# Side-chain recognition between a minibinder and a helix-turn-helix regulator

The target was a helix-turn-helix transcriptional regulator from Spongiibacteraceae.

Target sequence: MIATTFIIDRLNNLYALAAELPQHKYEEEFCRQVSEDFSLAYCQWWGCDGDDVRKRRLLGEYSDSPASKTVVCEFSSGSHGCHRLVFGLMGKSFEMADEAWHALAQGMVAAAHNAQRFVGSRMVSAPADTGVAWLNNDGKLVRFCNAFKAHMLAQLPSWGGASLPFSLPSPDVEGFVWQGLYIRVLHLNEGIRIAAHTDRRATNVLTEREMDVVRCIVDGCSFKEVGRRLGISPSTASSHLYKAYDKLKLRGRAALVHWYSRRESGAA

Starting minibinder: SSSDLLLRNDEGKIVALLEDFLINGGPVVQMLKSIGASKDAIAGFIRHVLDVDLPEAPDEAAQRVVERIKAAL

Predicted structure:
């Protein structure tokens, strides 16, 4: 009886996070929240594009203690690649049949893919530093991710996490700025979701390929080395870099390195 | 044009999400059934998914689709 309400509440939260976080942040936050909510010793999310399991890499992880048993859930998600989720259990862990763990894993990978599909058609990609919080229907703060906590503590070091440090606007206002953060408020049937990221007034978002090239350039790669690493021509790498400069309104490698380092200091 | 349900109207987007959910998200619905969740509870979860994925969908259209899914459970 109580297990079904508990599980549904946790699934609702995980679904909301999938829509508000960049993929790699969602994978990490999923592992953290599932581990805390189900009292796991650890959780790992491995995946790759396509069906070559030898190319699987660790996408998300949370580890707290040694496990006494593991449940390994491997599956293919169609065109979204191969996945392996590992749930490390210990004596106090929430008890479920192995097939229920497998269904949870498959469902949450599907949730992440669905969120990417529809959010991408309607919403700008969520900034990498986005944090999420959840209020119940009574307006009480019931949950938040580490990125949200970091944003709150950065603005209010004395914040204790019991309540939001700001008032919510009327329901017809979907977003506002609070102390340098852009706060989005989404009213749902089962509560209120808050998403917070640095107010950048972002007008352009780098594509995945543009970011790949930027990362290499920041690391000191030549265009030849970028081409080798990414499997593209040096002229294609150059084109991606110049598109990135134009989108970011930056000039020169030094400005790019500075921009990248500030972005990375918020990621962890 | 009429084939692009994701881009034409909110009900078309909702139907496309339902089709994709049945293919890719069905294991979660099956798991919820297996642990004893009621049809109402599962419908509430599906409505939450729609509110997250398509927050601009009209409430009436979203609820009509949810009731059709619930009836099929």
């Amino acid at each position: 009886m109580i297990a079904t309400t508990f599980i549904i509440d946790r699934l609702n939260n995980l679904y909301a996070l999938a829509a508000e976080l960049p993929q790699h942040k969602y994978e990490e936050e999923f592992c953290r929240q599932v581990s805390e909510d189900f009292s796991l010793a650890y959780c790992q999310w491995w995946g790759c594009d396509g069906d070559d399991v030898r190319k699987r890499r660790l996408l998300g992880e949370y580890s707290d203690s040694p496990a006494s048993k593991t449940v390994v859930c491997e599956f293919s998600s169609g065109s979204h690649g191969c996945h392996r989720l590992v749930f490390g259990l210990m004596g106090k862990s929430f008890e479920m049949a192995d097939e229920a763990w497998h269904a949870l894993a498959q469902g949450m990978v599907a949730a992440a893919h669905n969120a990417q599909r529809f959010v991408g058609s309607r919403m700008v990609s969520a900034p990498a530093d986005t944090g999420v919080a959840w209020l119940n229907n009574d307006g009480k703060l019931v949950r938040f991710c580490n990125a949200f906590k970091a944003h709150m503590l950065a603005q209010l070091p004395s914040w204790g996490g019991a309540s939001l440090p700001f008032s919510l606007p009327s329901p017809d206002v979907e977003g506002f700025v609070w102390q340098g953060l852009y706060i989005r408020v989404l009213h749902l049937n089962e509560g209120i979701r808050i998403a917070a990221h640095t107010d950048r007034r972002a007008t352009n978002v780098l594509t995945e390929r543009e970011m790949d090239v930027v990362r290499c350039i920041v690391d000191g790669c030549s265009f030849k080395e970028v081409g080798r690493r990414l499997g593209i021509s040096p002229s294609t790498a150059s084109s991606h870099l110049y598109k990135a400069y134009d989108k970011l309104k930056l000039r020169g490698r030094a400005a790019l390195v500075h921009w990248y380092s500030r972005r990375e200091s918020g990621a962890a | 044009s009429s084939s692009d349900l994701l881009l034409r109207n909110d009900e078309g987007k909702i139907v496309a999400l339902l089709e994709d959910f049945l293919i890719n998200g069905g294991p979660v619905v099956q798991m919820l059934k297996s642990i004893g969740a009621s049809k109402d509870a599962i419908a509430g979860f599906i409505r939450h998914v729609l509110d997250v994925d398509l927050p601009e969908a009209p409430d009436e259209a979203a609820q009509r689709v949810v009731e059709r899914i619930k009836a099929a459970l």

Nothing was measured at the bench; every structure and every effect on binding was predicted by a model.

## Binder helix 2 at target Ile8 and Leu11

The first trial made p.Leu32Ala in binder helix 2, where the leucine rested against target Ile8 and Leu11. The predicted outcome for engagement of the target was a large loss. No reliable bound arrangement emerged, probably because alanine was too short to fill this hydrophobic contact.

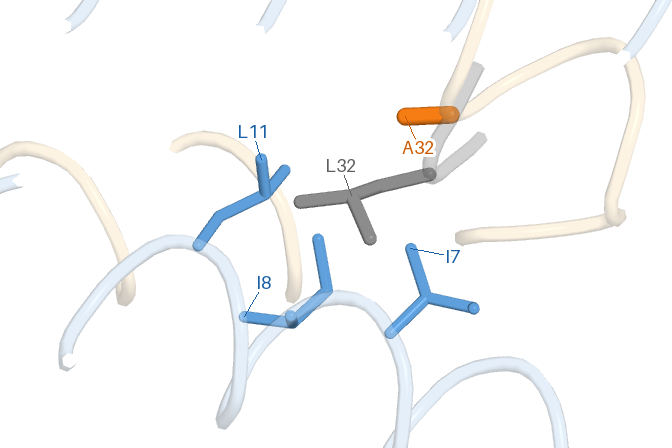
The p.Leu32Ala site, with the old side chain in gray, the new one in orange, and target Ile7, Ile8 and Leu11 in blue. Here and below, any dashes link polar atoms that lie close in one sampled model; some don't hold up in repeat predictions, and the text doesn't count them.

## The face of binder helix 3

The substitution p.His48Ile replaced a histidine that lay against target Asn12 and hydrogen-bonded to its backbone. The computed verdict was reduced binding. The variant could not be placed with confidence, and isoleucine's inability to form that hydrogen bond was a plausible cause.

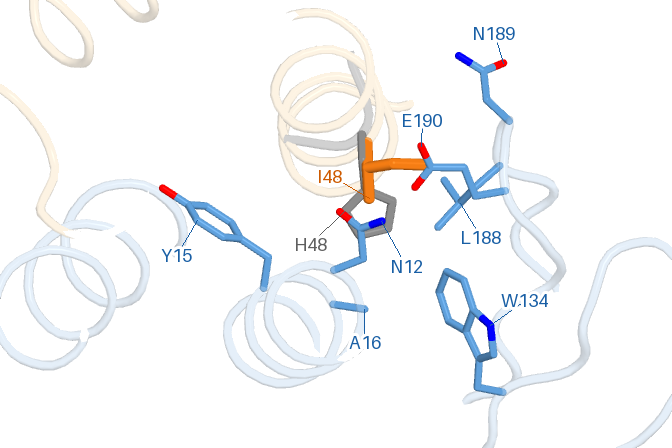
The p.His48Ile variant laid onto the earlier pose, near target Asn12, Trp134 and Glu190.

In p.Asp53Asn, the original aspartate only grazed target Asn114, Ala115 and Phe118. The prediction on the target was a large improvement, and this variant became the best design so far. Asn53 hydrogen-bonded to the backbone of target Ala115 and met Val119. The binder shifted, bringing its Ala16, Val28 and Val52 against target Phe118, Leu11 and Ala19, respectively. A neutral amide can donate a hydrogen bond and costs less to bury than a carboxylate, which may have allowed the closer fit. All later trials retained Asn53.

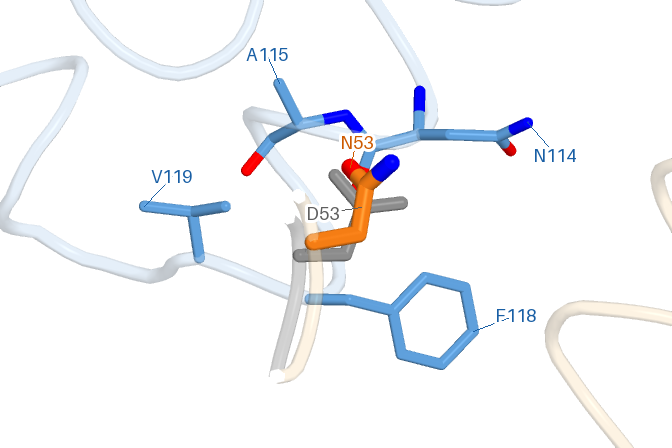
The p.Asp53Asn site with target Asn114, Ala115, Phe118 and Val119.

Next, p.Val52Tyr changed a valine that touched target Tyr15, Ala16, Ala19 and Leu188. The modelled outcome for engagement was a large loss. Tyrosine kept the latter three partners and reached target Arg193, but no longer met Tyr15. The site appeared to suit a compact nonpolar group better than a long ring.

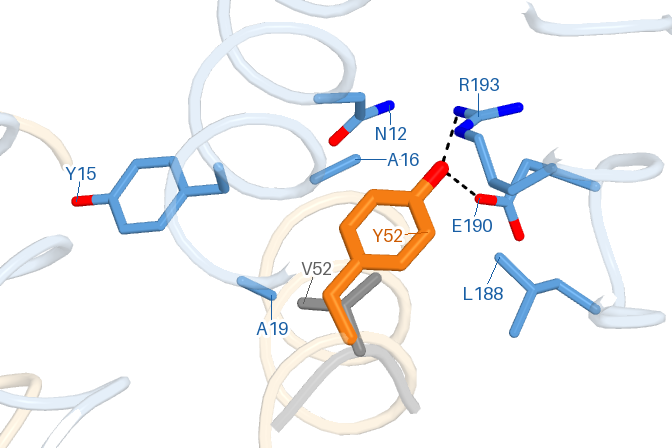
The p.Val52Tyr site with target Tyr15, Ala16, Ala19, Leu188 and Arg193.

The substitution p.Phe45Tyr added a hydroxyl to a ring seated on target Leu11 and Tyr15. The verdict was reduced predicted binding. Tyr45 retained only Leu11. Binder Asn53 gained a hydrogen bond to target Tyr15, but binder Phe21, Val28 and Val52 parted from Tyr15, Leu11 and Ala19, respectively. The hydroxyl's bulk or polarity may have unsettled the surrounding packing.

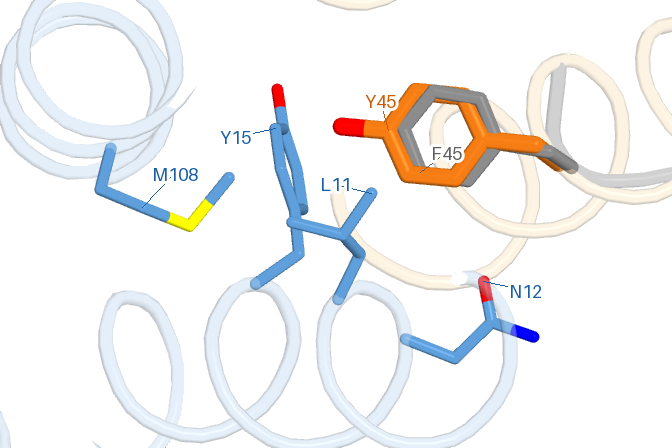
The p.Phe45Tyr site with target Leu11 and Tyr15, the old binder laid onto the new pose.

At the same position, p.Phe45Trp offered target Leu11 and Tyr15 a larger ring. The model indicated a severe impairment. Tryptophan touched both and also target Ile8, but the binder moved: its Phe21 and Val52 left target Tyr15, and its Ile35 left Thr4. Together, the two trials suggested that rings larger than phenylalanine were accommodated here only at the expense of other contacts.

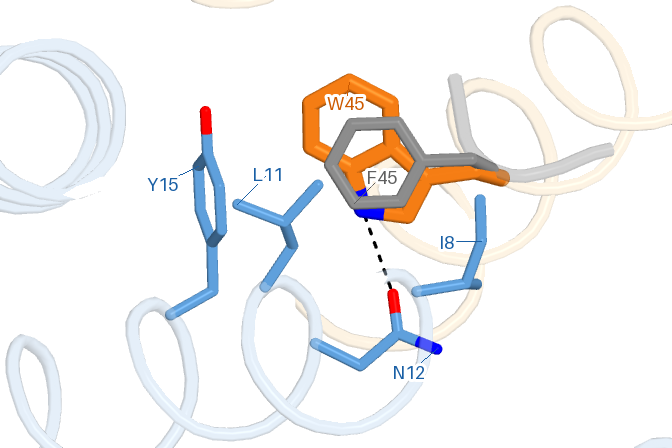
The p.Phe45Trp site with target Ile8, Leu11 and Tyr15, the old binder laid onto the new pose.

## Nonpolar contacts at target Leu11, Tyr15 and Phe118

In helix 2, p.Val28Arg replaced a valine adjoining target Leu11. The computed outcome for engagement was a large loss. The model found no dependable placement for the binder, presumably because a long, charged side chain fitted poorly into a small hydrophobic space.

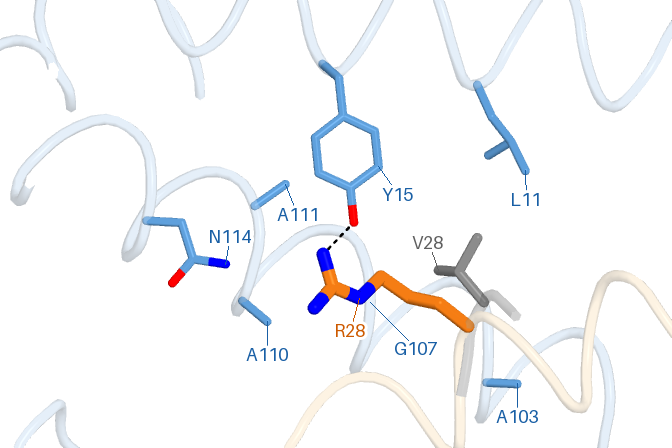
The p.Val28Arg site with target Leu11, Gly107 and Ala110.

The substitution p.Leu17His altered a helix 2 leucine lying against target Asn114 and Phe118. The predicted verdict was reduced binding. Histidine found no consistent partner, and the pose changed. Binder Phe21 traded target Tyr15 for Asn114, while binder Val52 lost Tyr15 and Leu188. The more polar imidazole was probably a poorer match than leucine for the Phe118 ring.

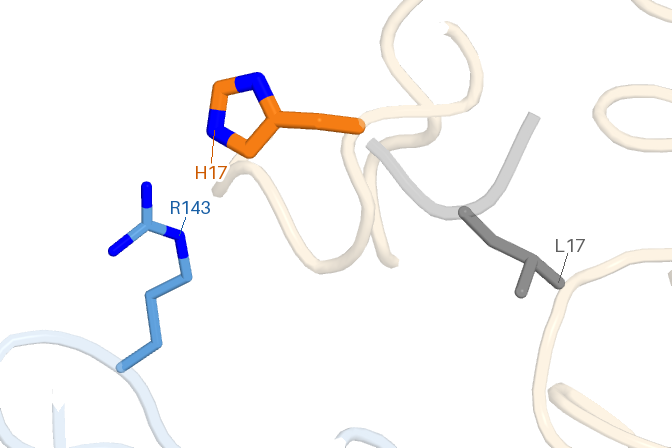
The p.Leu17His site with target Arg143, the old binder laid onto the new pose.

In helix 3, p.Val49Lys replaced a valine in contact with target Tyr15. The expected effect was a severe impairment. Lysine still touched Tyr15, but the binder shifted, and its Ala16, Val28 and Val52 lost the contacts that had arrived with Asn53. Making room for the length and charge of lysine probably disturbed the wider fit.

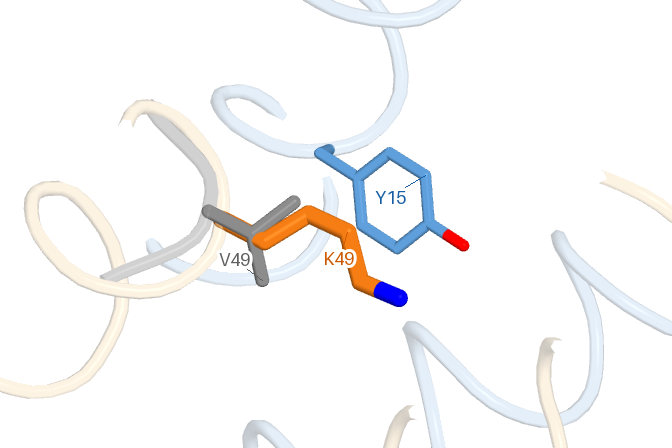
The p.Val49Lys site with target Tyr15, the old binder laid onto the new pose.

With p.Leu32Lys, the series returned to the leucine beside target Ile8 and Leu11. The modelled outcome for engagement was a large loss. As with alanine, no trustworthy complex resulted. The position seemed to need both bulk and hydrophobicity, since lysine supplied a long chain but ended in a charge.

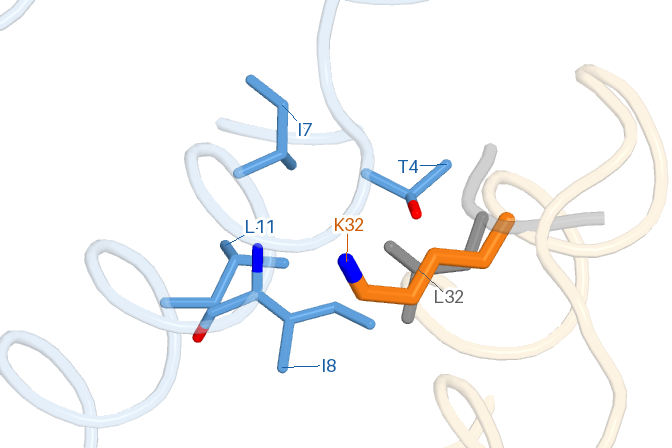
The p.Leu32Lys variant laid onto the earlier pose, with target Thr4, Ile7, Ile8 and Leu11.

## Binder helix 2 at target Arg117 and Ala103

The substitution p.Asp20Gln neutralized an aspartate that formed a salt bridge with target Arg117. The computed verdict was essentially unchanged binding, and Asp20 stayed. Gln20 made a backbone hydrogen bond with target Asn114, while binder Val52 lost target Tyr15. Either the salt bridge contributed little or the new bond compensated for it.

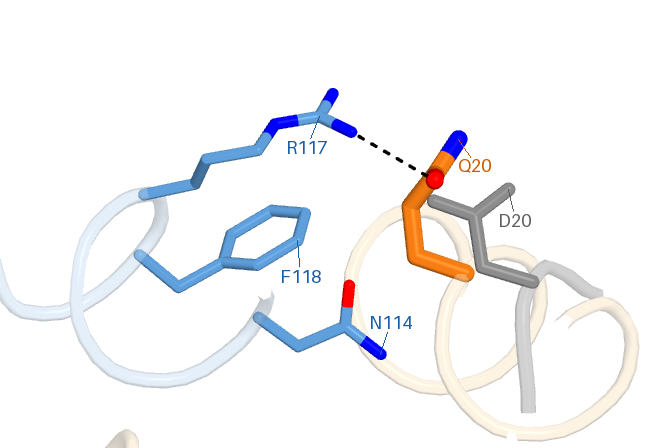
The p.Asp20Gln site with target Asn114, Arg117 and Phe118.

Further along the helix, p.Met31Glu replaced a methionine spanning target Ile7, Ala100 and Ala103. The prediction was a severe impairment. Glutamate kept only Ala103. Binder Ile35 and Asn53 picked up target Glu99 and Phe118, respectively, but binder Ala16 left Phe118, Phe21 left Tyr15, and the Asp20 salt bridge broke. The cost of stripping water from a carboxylate on a nonpolar surface was the likely reason.

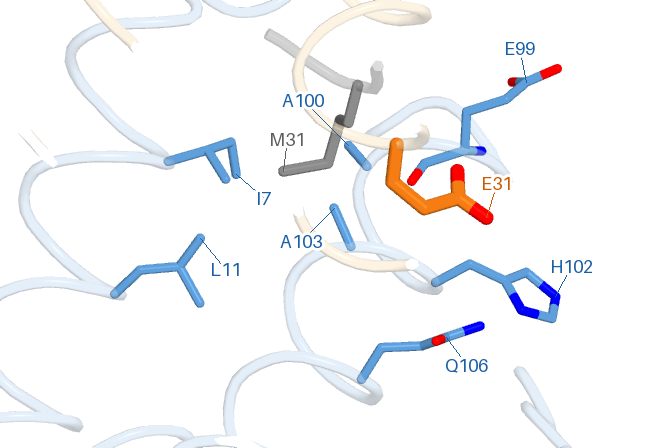
The p.Met31Glu site with target Ile7, Glu99, Ala100 and Ala103.

## Around target Tyr15, Leu188 and Asn189

The substitution p.Val52Asn put an amide where valine met target Tyr15, Ala16, Ala19 and Leu188. The predicted outcome for engagement was a large loss. Asparagine hydrogen-bonded to target Arg193 but kept only Ala16 of the former partners. Binder Ala16 and Val28 also separated from target Phe118 and Leu11. As with tyrosine, reaching Arg193 apparently did not repay the loss of valine's snug nonpolar fit.

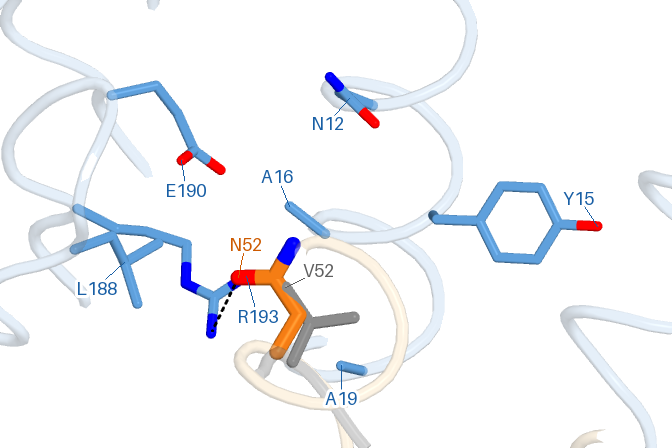
The p.Val52Asn site with target Tyr15, Ala16, Ala19, Leu188 and Arg193.

In helix 2, p.Phe21Tyr hydroxylated a ring that leaned on target Tyr15. The modelled verdict was about the same binding, and Phe21 remained. Tyr21 merely brushed target Asn114, while binder Ala16 and Val52 lost target Phe118 and Tyr15. The contacts did not explain why this cost so little.

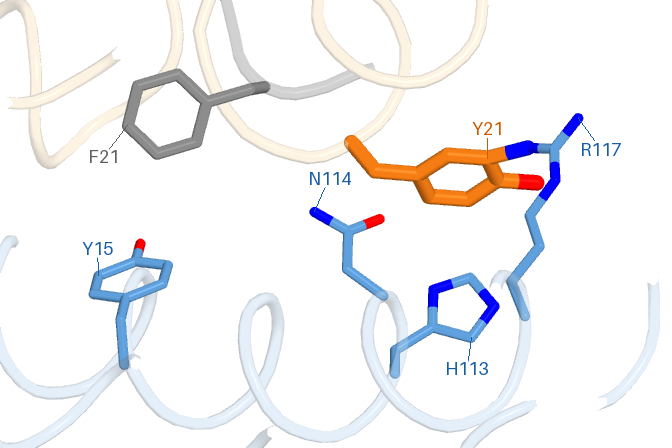
The p.Phe21Tyr site with target Tyr15, His113, Asn114 and Arg117.

In helix 3, p.Asp51Gln replaced an aspartate hydrogen-bonded to target Asn189. The predicted effect was an improvement, making this the best design so far. Gln51 lay along target Leu188 and Asn189 and bonded to the Asn189 backbone. Binder His48 gained target Trp134, while binder Val52 gave up Leu188. The longer, neutral side chain probably combined packing and hydrogen bonding better than aspartate had.

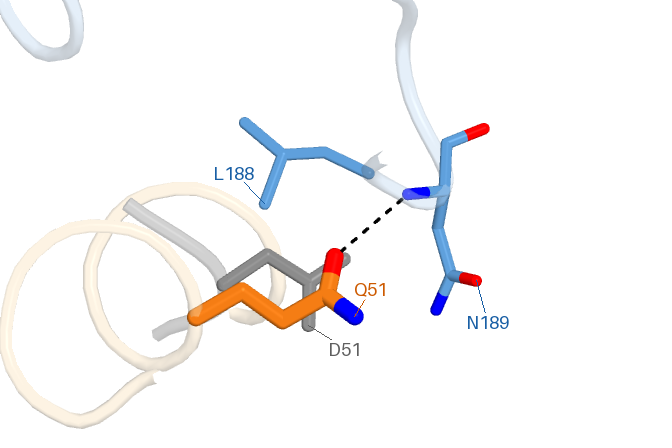
The p.Asp51Gln site with target Leu188 and Asn189.

## The interface as a whole

The best design overall was p.Asp51Gln + p.Asp53Asn. It was predicted to bind far better than the starting minibinder, and its interface was modelled with confidence.

Final sequence: SSSDLLLRNDEGKIVALLEDFLINGGPVVQMLKSIGASKDAIAGFIRHVLQVNLPEAPDEAAQRVVERIKAAL

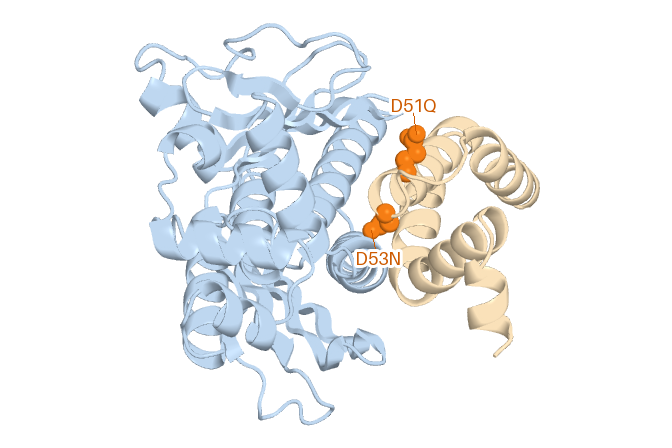
The whole final complex, with the target in pale blue, the binder in pale orange, and the side chains from p.Asp51Gln + p.Asp53Asn as orange spheres.

The predictions favored a nonpolar binder face over target Ile7, Ile8, Leu11 and Tyr15, built from Val28, Met31, Leu32, Phe45, Val49 and Val52, with binder Leu17 covering target Phe118. Size mattered alongside chemistry: leucine was preferred to alanine at 32, phenylalanine to larger rings at 45, and valine to tyrosine at 52.

Beside that face, they favored side chains that hydrogen-bonded to the target backbone: histidine at binder position 48 and neutral amides in place of aspartates at 51 and especially 53. Positions 20 and 21 tolerated the substitutions tried. The predictions argued against the charged residues tried at 28, 31, 32 and 49, and against polar replacements at 17 and 52, even where these offered a new contact.